Side-chain swaps in a minibinder against an HK97 gp10 family phage protein

The target, an HK97 gp10 family phage protein: MPEFSAAALREVLTRVQRQGITAARAGLIATADAMVKQAKTNASTGRHAWGTPTPATPGTGPAVISGTLRRSIIREAVKRSADGWETKVGLRPDQLPPYNSRTPSSRYGLYLETGLKNGARYPFLEPASRLAGVQAEVNFRTAFAAIDWTAAASAD

The starting binder, 81 residues long: PPFLSPEELARQRAEFEESFREFDQGAGNGFPGFRLRPPREIAALPRDIEEVAPELRSPEADARARELLERFRELNRRKRQ

Computed backbone of the complex, before any changes:
Amino acid sequence: MPEFSAAALREVLTRVQRQGITAARAGLIATADAMVKQAKTNASTGRHAWGTPTPATPGTGPAVISGTLRRSIIREAVKRSADGWETKVGLRPDQLPPYNSRTPSSRYGLYLETGLKNGARYPFLEPASRLAGVQAEVNFRTAFAAIDWTAAASAD
Amino acid sequence: PPFLSPEELARQRAEFEESFREFDQGAGNGFPGFRLRPPREIAALPRDIEEVAPELRSPEADARARELLERFRELNRRKRQ
Repeated sequence: MPEFSAAALREVLTRVQRQGITAARAGLIATADAMVKQAKTNASTGRHAWGTPTPATPGTGPAVISGTLRRSIIREAVKRSADGWETKVGLRPDQLPPYNSRTPSSRYGLYLETGLKNGARYPFLEPASRLAGVQAEVNFRTAFAAIDWTAAASAD
Repeated sequence: PPFLSPEELARQRAEFEESFREFDQGAGNGFPGFRLRPPREIAALPRDIEEVAPELRSPEADARARELLERFRELNRRKRQ
């Protein structure tokens, strides 16, 4: 360590930090994509026609009407924030089929998650976030395992 | 140990509800959703290269750079267990 010049130390730390940024972004993408996949599964309890009683039980995921809700579940691109890297998993607001729907799919999905007019909730995003949180450690460890720390830490 | 504490889950729910209000008001960045962040033990990672080229003449910057390097090394060691 005392044998490193100040310039060499900065270069090593920059390479290490660059590798860490890449791994953190990859782990975040893997975790968010797992959430999307699980949320789509949670939004697939069963099928019913619009305007008929749902087979779903309140407190569980919603039943499928047309699949528009599942298709509206997306991840945004990973971006910088004030506190580091972040992404978002949610409902695409413009994904409303051109059918005679009285409620846009994104708004219906939000009401399903937070509560319908009758008070029933059919959460699909929050349970998926909990599952993704359980998987996050593996996803980030896998991404960090791909770093060649010897090459990153070497002084050139 | 799970990366999402009950406190973090409550934070995510609050952020989701806020993004829904922003969507209804026509403000915000596009869609209601749950924000996801890296686990806390790596949350101090630099956000981009320009922010990680610290002034090494500063004792605080040098100490921070060494802390980040040690954090990366520790995370890599734990993966081999």

The site combined a strand edge with several helical surfaces. The binder's short strand and the loop before it made backbone hydrogen bonds to target Thr87, Val89 and Leu91. Its first helix lay against target Leu110 and Leu125, while its second and third helices covered a largely nonpolar surface including target Leu13, Val16, Phe144 and Trp149. All structures and effects on binding described here were computed, not measured.

In the first trial, the binder with Phe23→Tyr was predicted to match the starting design. Both rings, on the first helix, rested against target Pro93, and tyrosine also reached Arg107. However, the binder shifted and its second helix lost contacts, perhaps offsetting the gain. The swap was not kept.

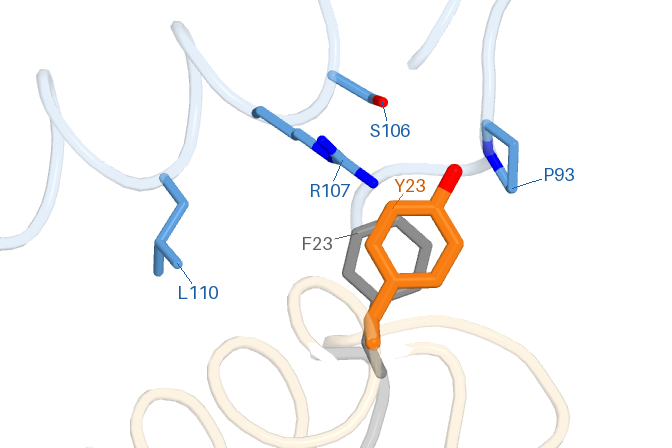
Phe23→Tyr near target Pro93 and Arg107, with the old side chain gray, the new one orange and target residues blue. Throughout, dashed lines are the polar contacts of just the one model drawn; only those that persist from model to model count as bonds in the text.

With Phe34→Lys and Leu36→His, the binder was predicted to grip the target worse. The original strand residues both lay against target Met35, with Phe34 also reaching target Leu125. The variant could not be placed reliably, so its contacts were unknown. A charge in this nonpolar patch may have been costly, but neither swap was tested alone. Both were dropped.

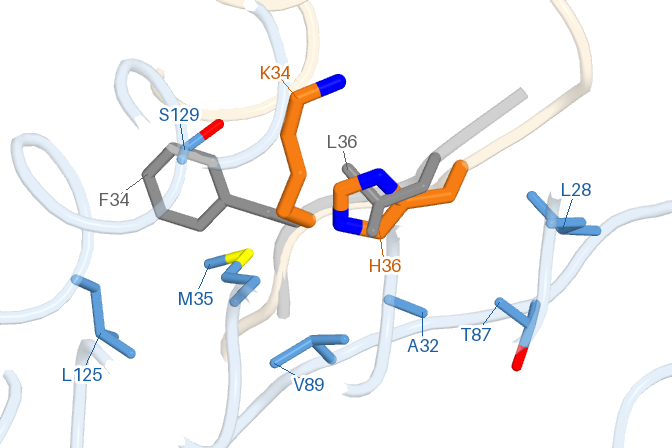
Phe34→Lys and Leu36→His near target Ala32, Met35 and Leu125.

When introduced together, Phe31→Tyr and Asp48→Trp had no appreciable effect on predicted binding. In the loop before the strand, tyrosine kept most of phenylalanine's contacts, including target Ile74 and Leu91. On the second helix, aspartate had only grazed target Arg80, whereas tryptophan met Leu13. Binder Asn76 lost its hydrogen bond to target Trp149, and the pair was set aside.

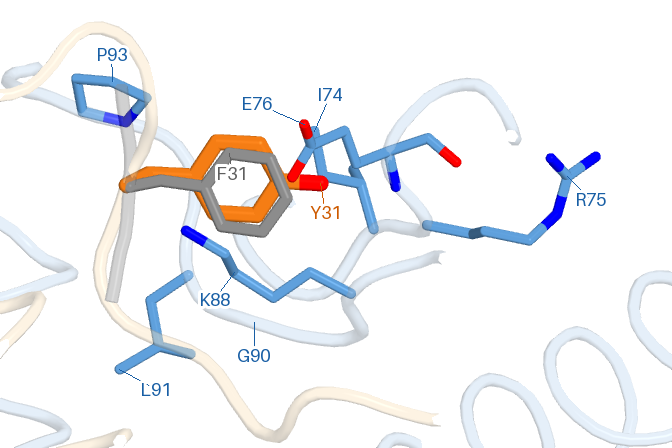
Phe31→Tyr near target Ile74, Glu76, Leu91 and Pro93.

The binder with Lys79→Ala was predicted to outbind the starting design. Near the end of the third helix, lysine had touched target Ala145, while alanine fitted against Arg141 and Phe144 as well. Removing a positive charge near target Arg141 plausibly let the helix settle closer. This became the best design so far.

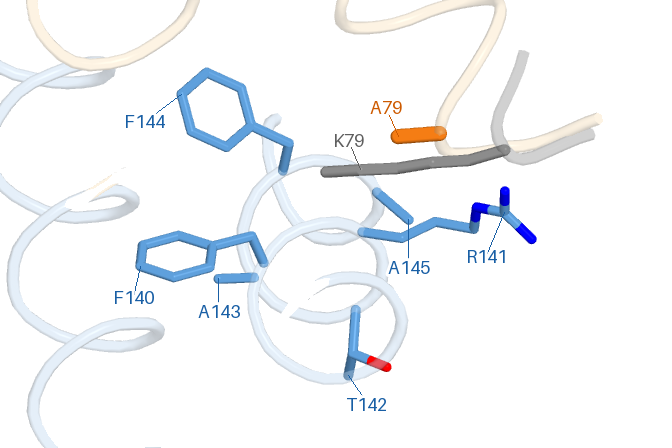
Lys79→Ala near target Arg141, Phe144 and Ala145.

With Pro46→Leu added, the binder gripped the target far better in the model. Proline, in the second helix, had contacted target Gly20 and Ile21 and made a backbone hydrogen bond to Gln17. Leucine retained only Gly20, so the local contacts did not explain the large gain. Because proline lacks the amide hydrogen that helices use, replacing it may have steadied this helix. The swap was carried forward.

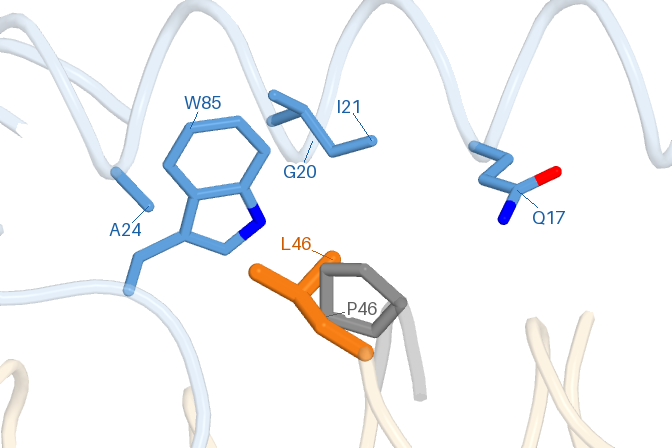
Pro46→Leu near target Gln17, Gly20 and Ile21.

Introducing Phe31→Gln and Asn76→Leu left predicted binding about level with the best design so far. Glutamine preserved the backbone hydrogen bond to target Lys88 but gave up the ring's broad packing. On the third helix, leucine exchanged hydrogen bonds to the backbone of target Phe144 and Ile147 for nonpolar contact with those residues and Trp149. Loss and gain may have cancelled, and neither swap was retained.

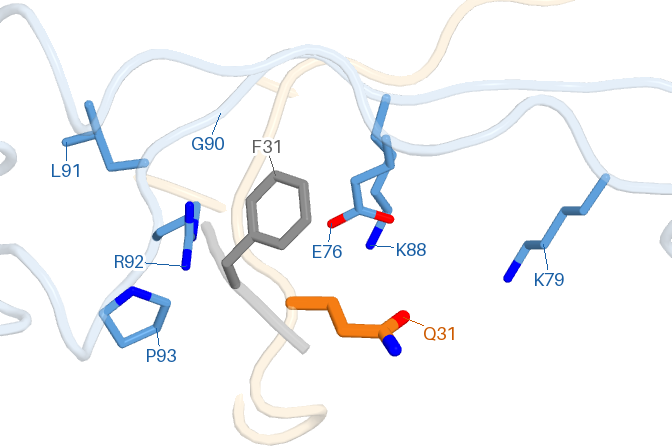
Phe31→Gln near target Glu76, Lys88 and Leu91.

The binder with Arg13→Gln and Phe34→Leu was computed to match the best design so far and did not replace it. On the first helix, arginine by now had no stable partner, and glutamine merely brushed target Glu126 and Ser129. Leucine lost the ring's reach to target Leu125 and Glu126 but kept Met35 and the backbone pairing with Val89, which may have sufficed.

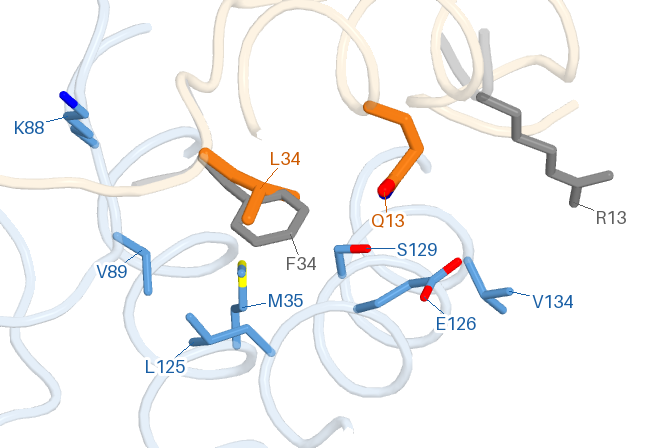
Arg13→Gln and Phe34→Leu near target Met35, Val89, Glu126 and Ser129.

With Ala79→Trp, the predicted grip was about the same. Tryptophan still met target Arg141 and Phe144 but lost Ala145, and binder Leu75 parted from target Phe144. Tolerance of so large a ring suggested that alanine's earlier advantage came from removing lysine rather than from being small. Alanine stayed.

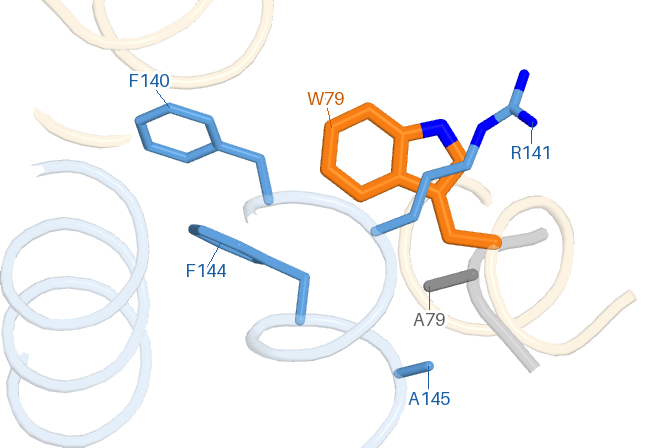
Ala79→Trp near target Arg141, Phe144 and Ala145.

When introduced into the first helix, Phe20→Asn had essentially no effect on modelled binding. Phenylalanine had no persistent contact in the best design so far, and asparagine only skimmed target Glu126. There was apparently little packing to lose, and the swap was not adopted.

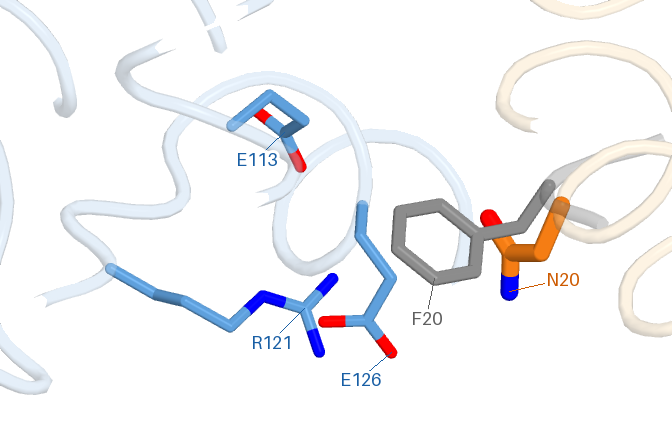
Phe20→Asn near target Glu113, Arg121 and Glu126.

The binder with Phe20→Leu was also predicted to match the best design so far. Leucine found target Leu110, a suitable nonpolar partner where phenylalanine had lacked one, but this brought no evident benefit. Phe20 remained.

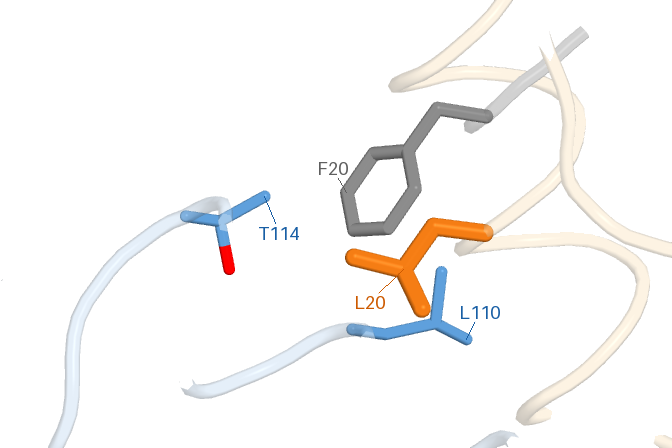
Phe20→Leu near target Leu110 and Thr114, with the old binder laid onto the new pose.

With Phe16→Tyr and Phe34→Met, the binder was expected to grip about as well as before. Phe16, on the first helix, had been without a steady partner, whereas tyrosine lay against target Glu113 and Leu125. The flexible, nonpolar methionine kept target Met35 and the pairing with Val89, trading Leu125 and Glu126 for Ser129. This variant was set aside.

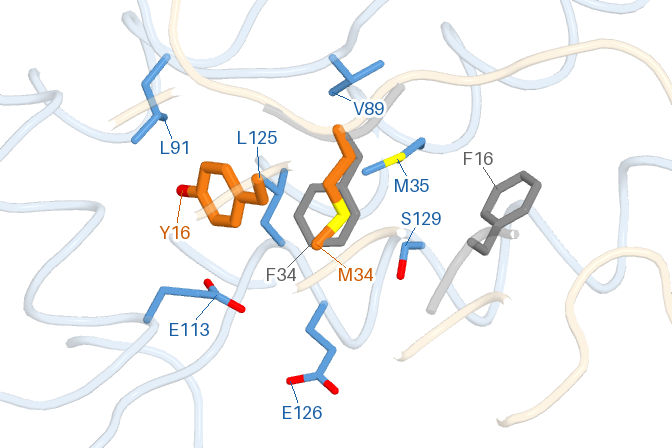
Phe16→Tyr and Phe34→Met near target Met35, Glu113, Leu125 and Ser129.

Introducing Phe16→Ile and Arg35→Lys made little difference to computed binding. Isoleucine gained a contact with target Ser129. On the strand, arginine had formed a salt bridge with target Glu86 while lying near the target's Lys79 and Lys88; lysine simply rested against Glu86. An attraction and a repulsion may have been lost together. Neither swap was kept.

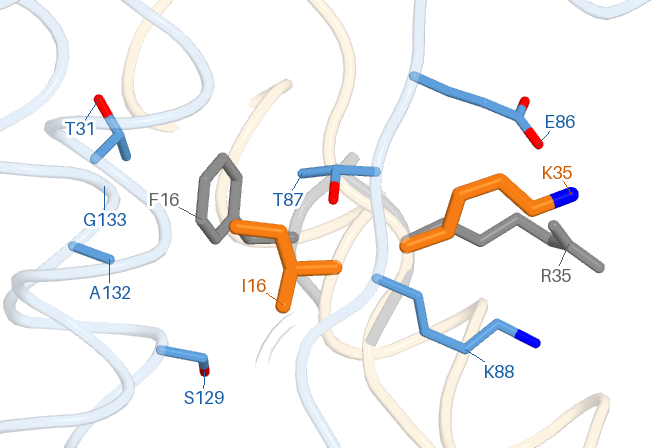
Phe16→Ile and Arg35→Lys near target Glu86, Lys88 and Ser129.

The binder with Gly33→Trp and Phe34→Ala matched the best design so far in the prediction. Where glycine had scarcely met the target, tryptophan spread across Ile74, Glu76 and Lys88 through Gly90, while binder Phe31 lost its hold on target Glu76 and Lys88. The two rings seemed to compete for one surface. Even alanine at position 34 preserved contact with target Met35 and the pairing with Val89. The pair was not carried forward.

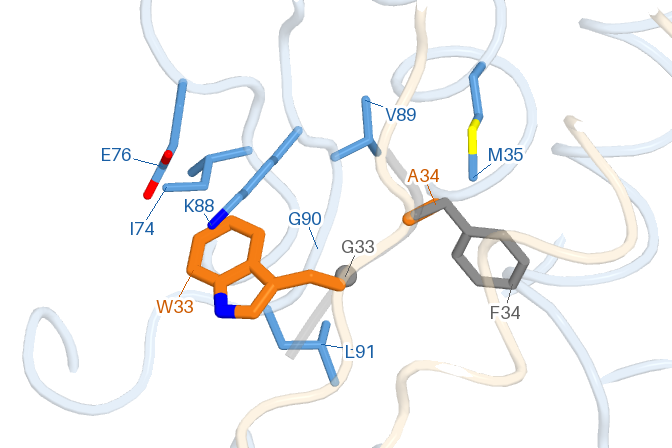
Gly33→Trp and Phe34→Ala near target Met35, Ile74, Lys88 and Val89.

With Phe31→Leu, the modelled grip was about the same. Leucine kept target Ile74, Glu76 and the backbone hydrogen bond to Lys88, and touched Arg92 in place of Gly90, Leu91 and Pro93. An aromatic ring thus appeared dispensable in this loop, although Phe31 stayed.

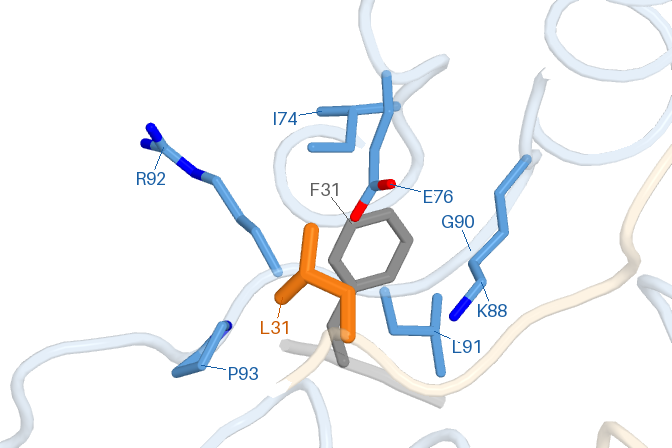
Phe31→Leu near target Ile74, Glu76, Lys88 and Arg92.

When introduced together, Leu36→Gln and Phe72→Met left predicted binding essentially unchanged. Glutamine lost leucine's packing against target Ala32 and Met35 but maintained the backbone pairing with Thr87. On the third helix, methionine held target Val16, Phe144 and Trp149 while giving up Gly20 and Ile147. The surviving contacts may have been enough, but neither swap was adopted.

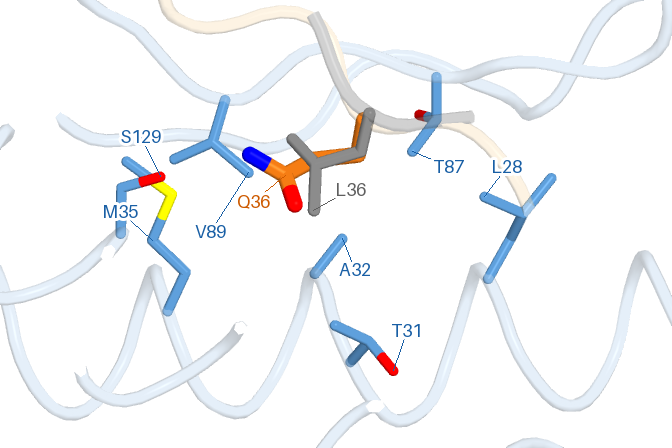
Leu36→Gln near target Ala32, Met35 and Thr87.

The binder with Asp24→Leu and Phe34→Met was predicted to outbind the best design so far. On the first helix, aspartate had lacked a stable contact, whereas leucine lay against target Glu113 and Thr114. Along that helix, Phe16 gained target Thr31 and Phe20 gained target Leu125. Methionine again contacted target Met35 and Ser129 and paired with Val89. Removing a negative charge near Glu113 may have helped seat the helix, particularly as Met34 had brought no gain in its earlier pairing, but Leu24 was never tested alone. Both swaps were carried forward.

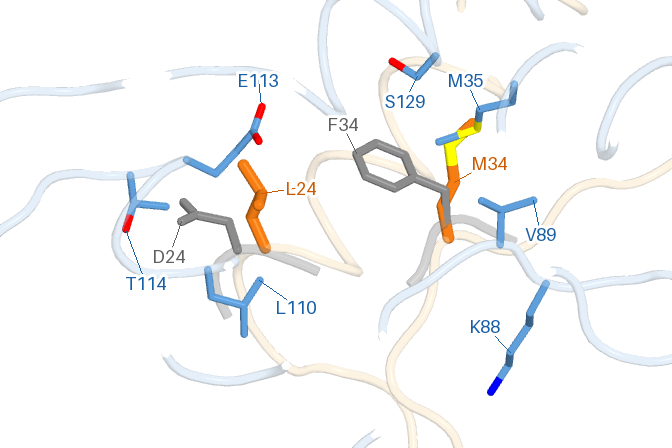
Asp24→Leu and Phe34→Met near target Met35, Glu113, Thr114 and Ser129.

With Phe3→Glu and Leu24→Tyr, the binder was predicted to grip the target worse. Phe3, in the N-terminal loop, had covered target Glu137, Phe140, Arg141 and Phe144, but glutamate found no lasting contact. Tyrosine left target Glu113 and Thr114 and only grazed Ser106 and Arg107. Either loss of packing could have caused the decline, and both swaps were dropped.

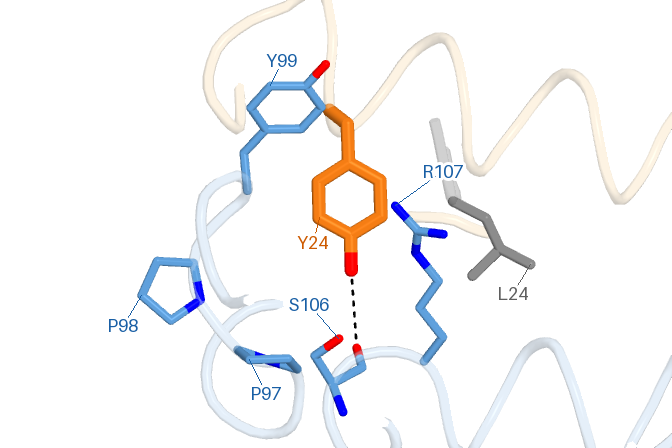
Leu24→Tyr near target Ser106 and Arg107, with the old binder laid onto the new pose.

The best design overall carried Asp24→Leu, Phe34→Met, Pro46→Leu and Lys79→Ala, and was predicted to bind far better than the start: PPFLSPEELARQRAEFEESFREFLQGAGNGFPGMRLRPPREIAALLRDIEEVAPELRSPEADARARELLERFRELNRRARQ

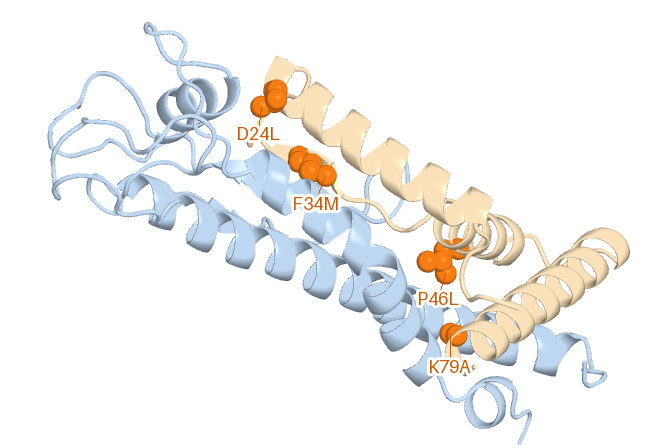
The final complex, with the target pale blue, the binder pale orange and side chains that differ from the start as orange spheres.

The predictions favored a binder that paired its backbone with target Thr87, Val89 and Leu91 through positions 36, 34 and 32, and flanked that pairing with nonpolar packing. Binder Phe3, Ile42, Phe72 and Leu75 gathered around target Phe144, while Phe20, Phe23 and Leu24 covered the surface around target Leu110, Glu113 and Leu125. The clearest preferences were leucine over proline at binder position 46 and an uncharged residue at 79, near target Arg141. Leucine at 24 was favored in combination with methionine at 34.

Binder position 31 accepted varied side chains, and 34 accepted nonpolar ones from alanine to phenylalanine, with their backbone hydrogen bonds intact. Added tryptophans brought no predicted gain. The combinations to avoid were lysine at 34 with histidine at 36, and glutamate at 3 with tyrosine at 24, each of which put a charge where a phenylalanine had packed against the target.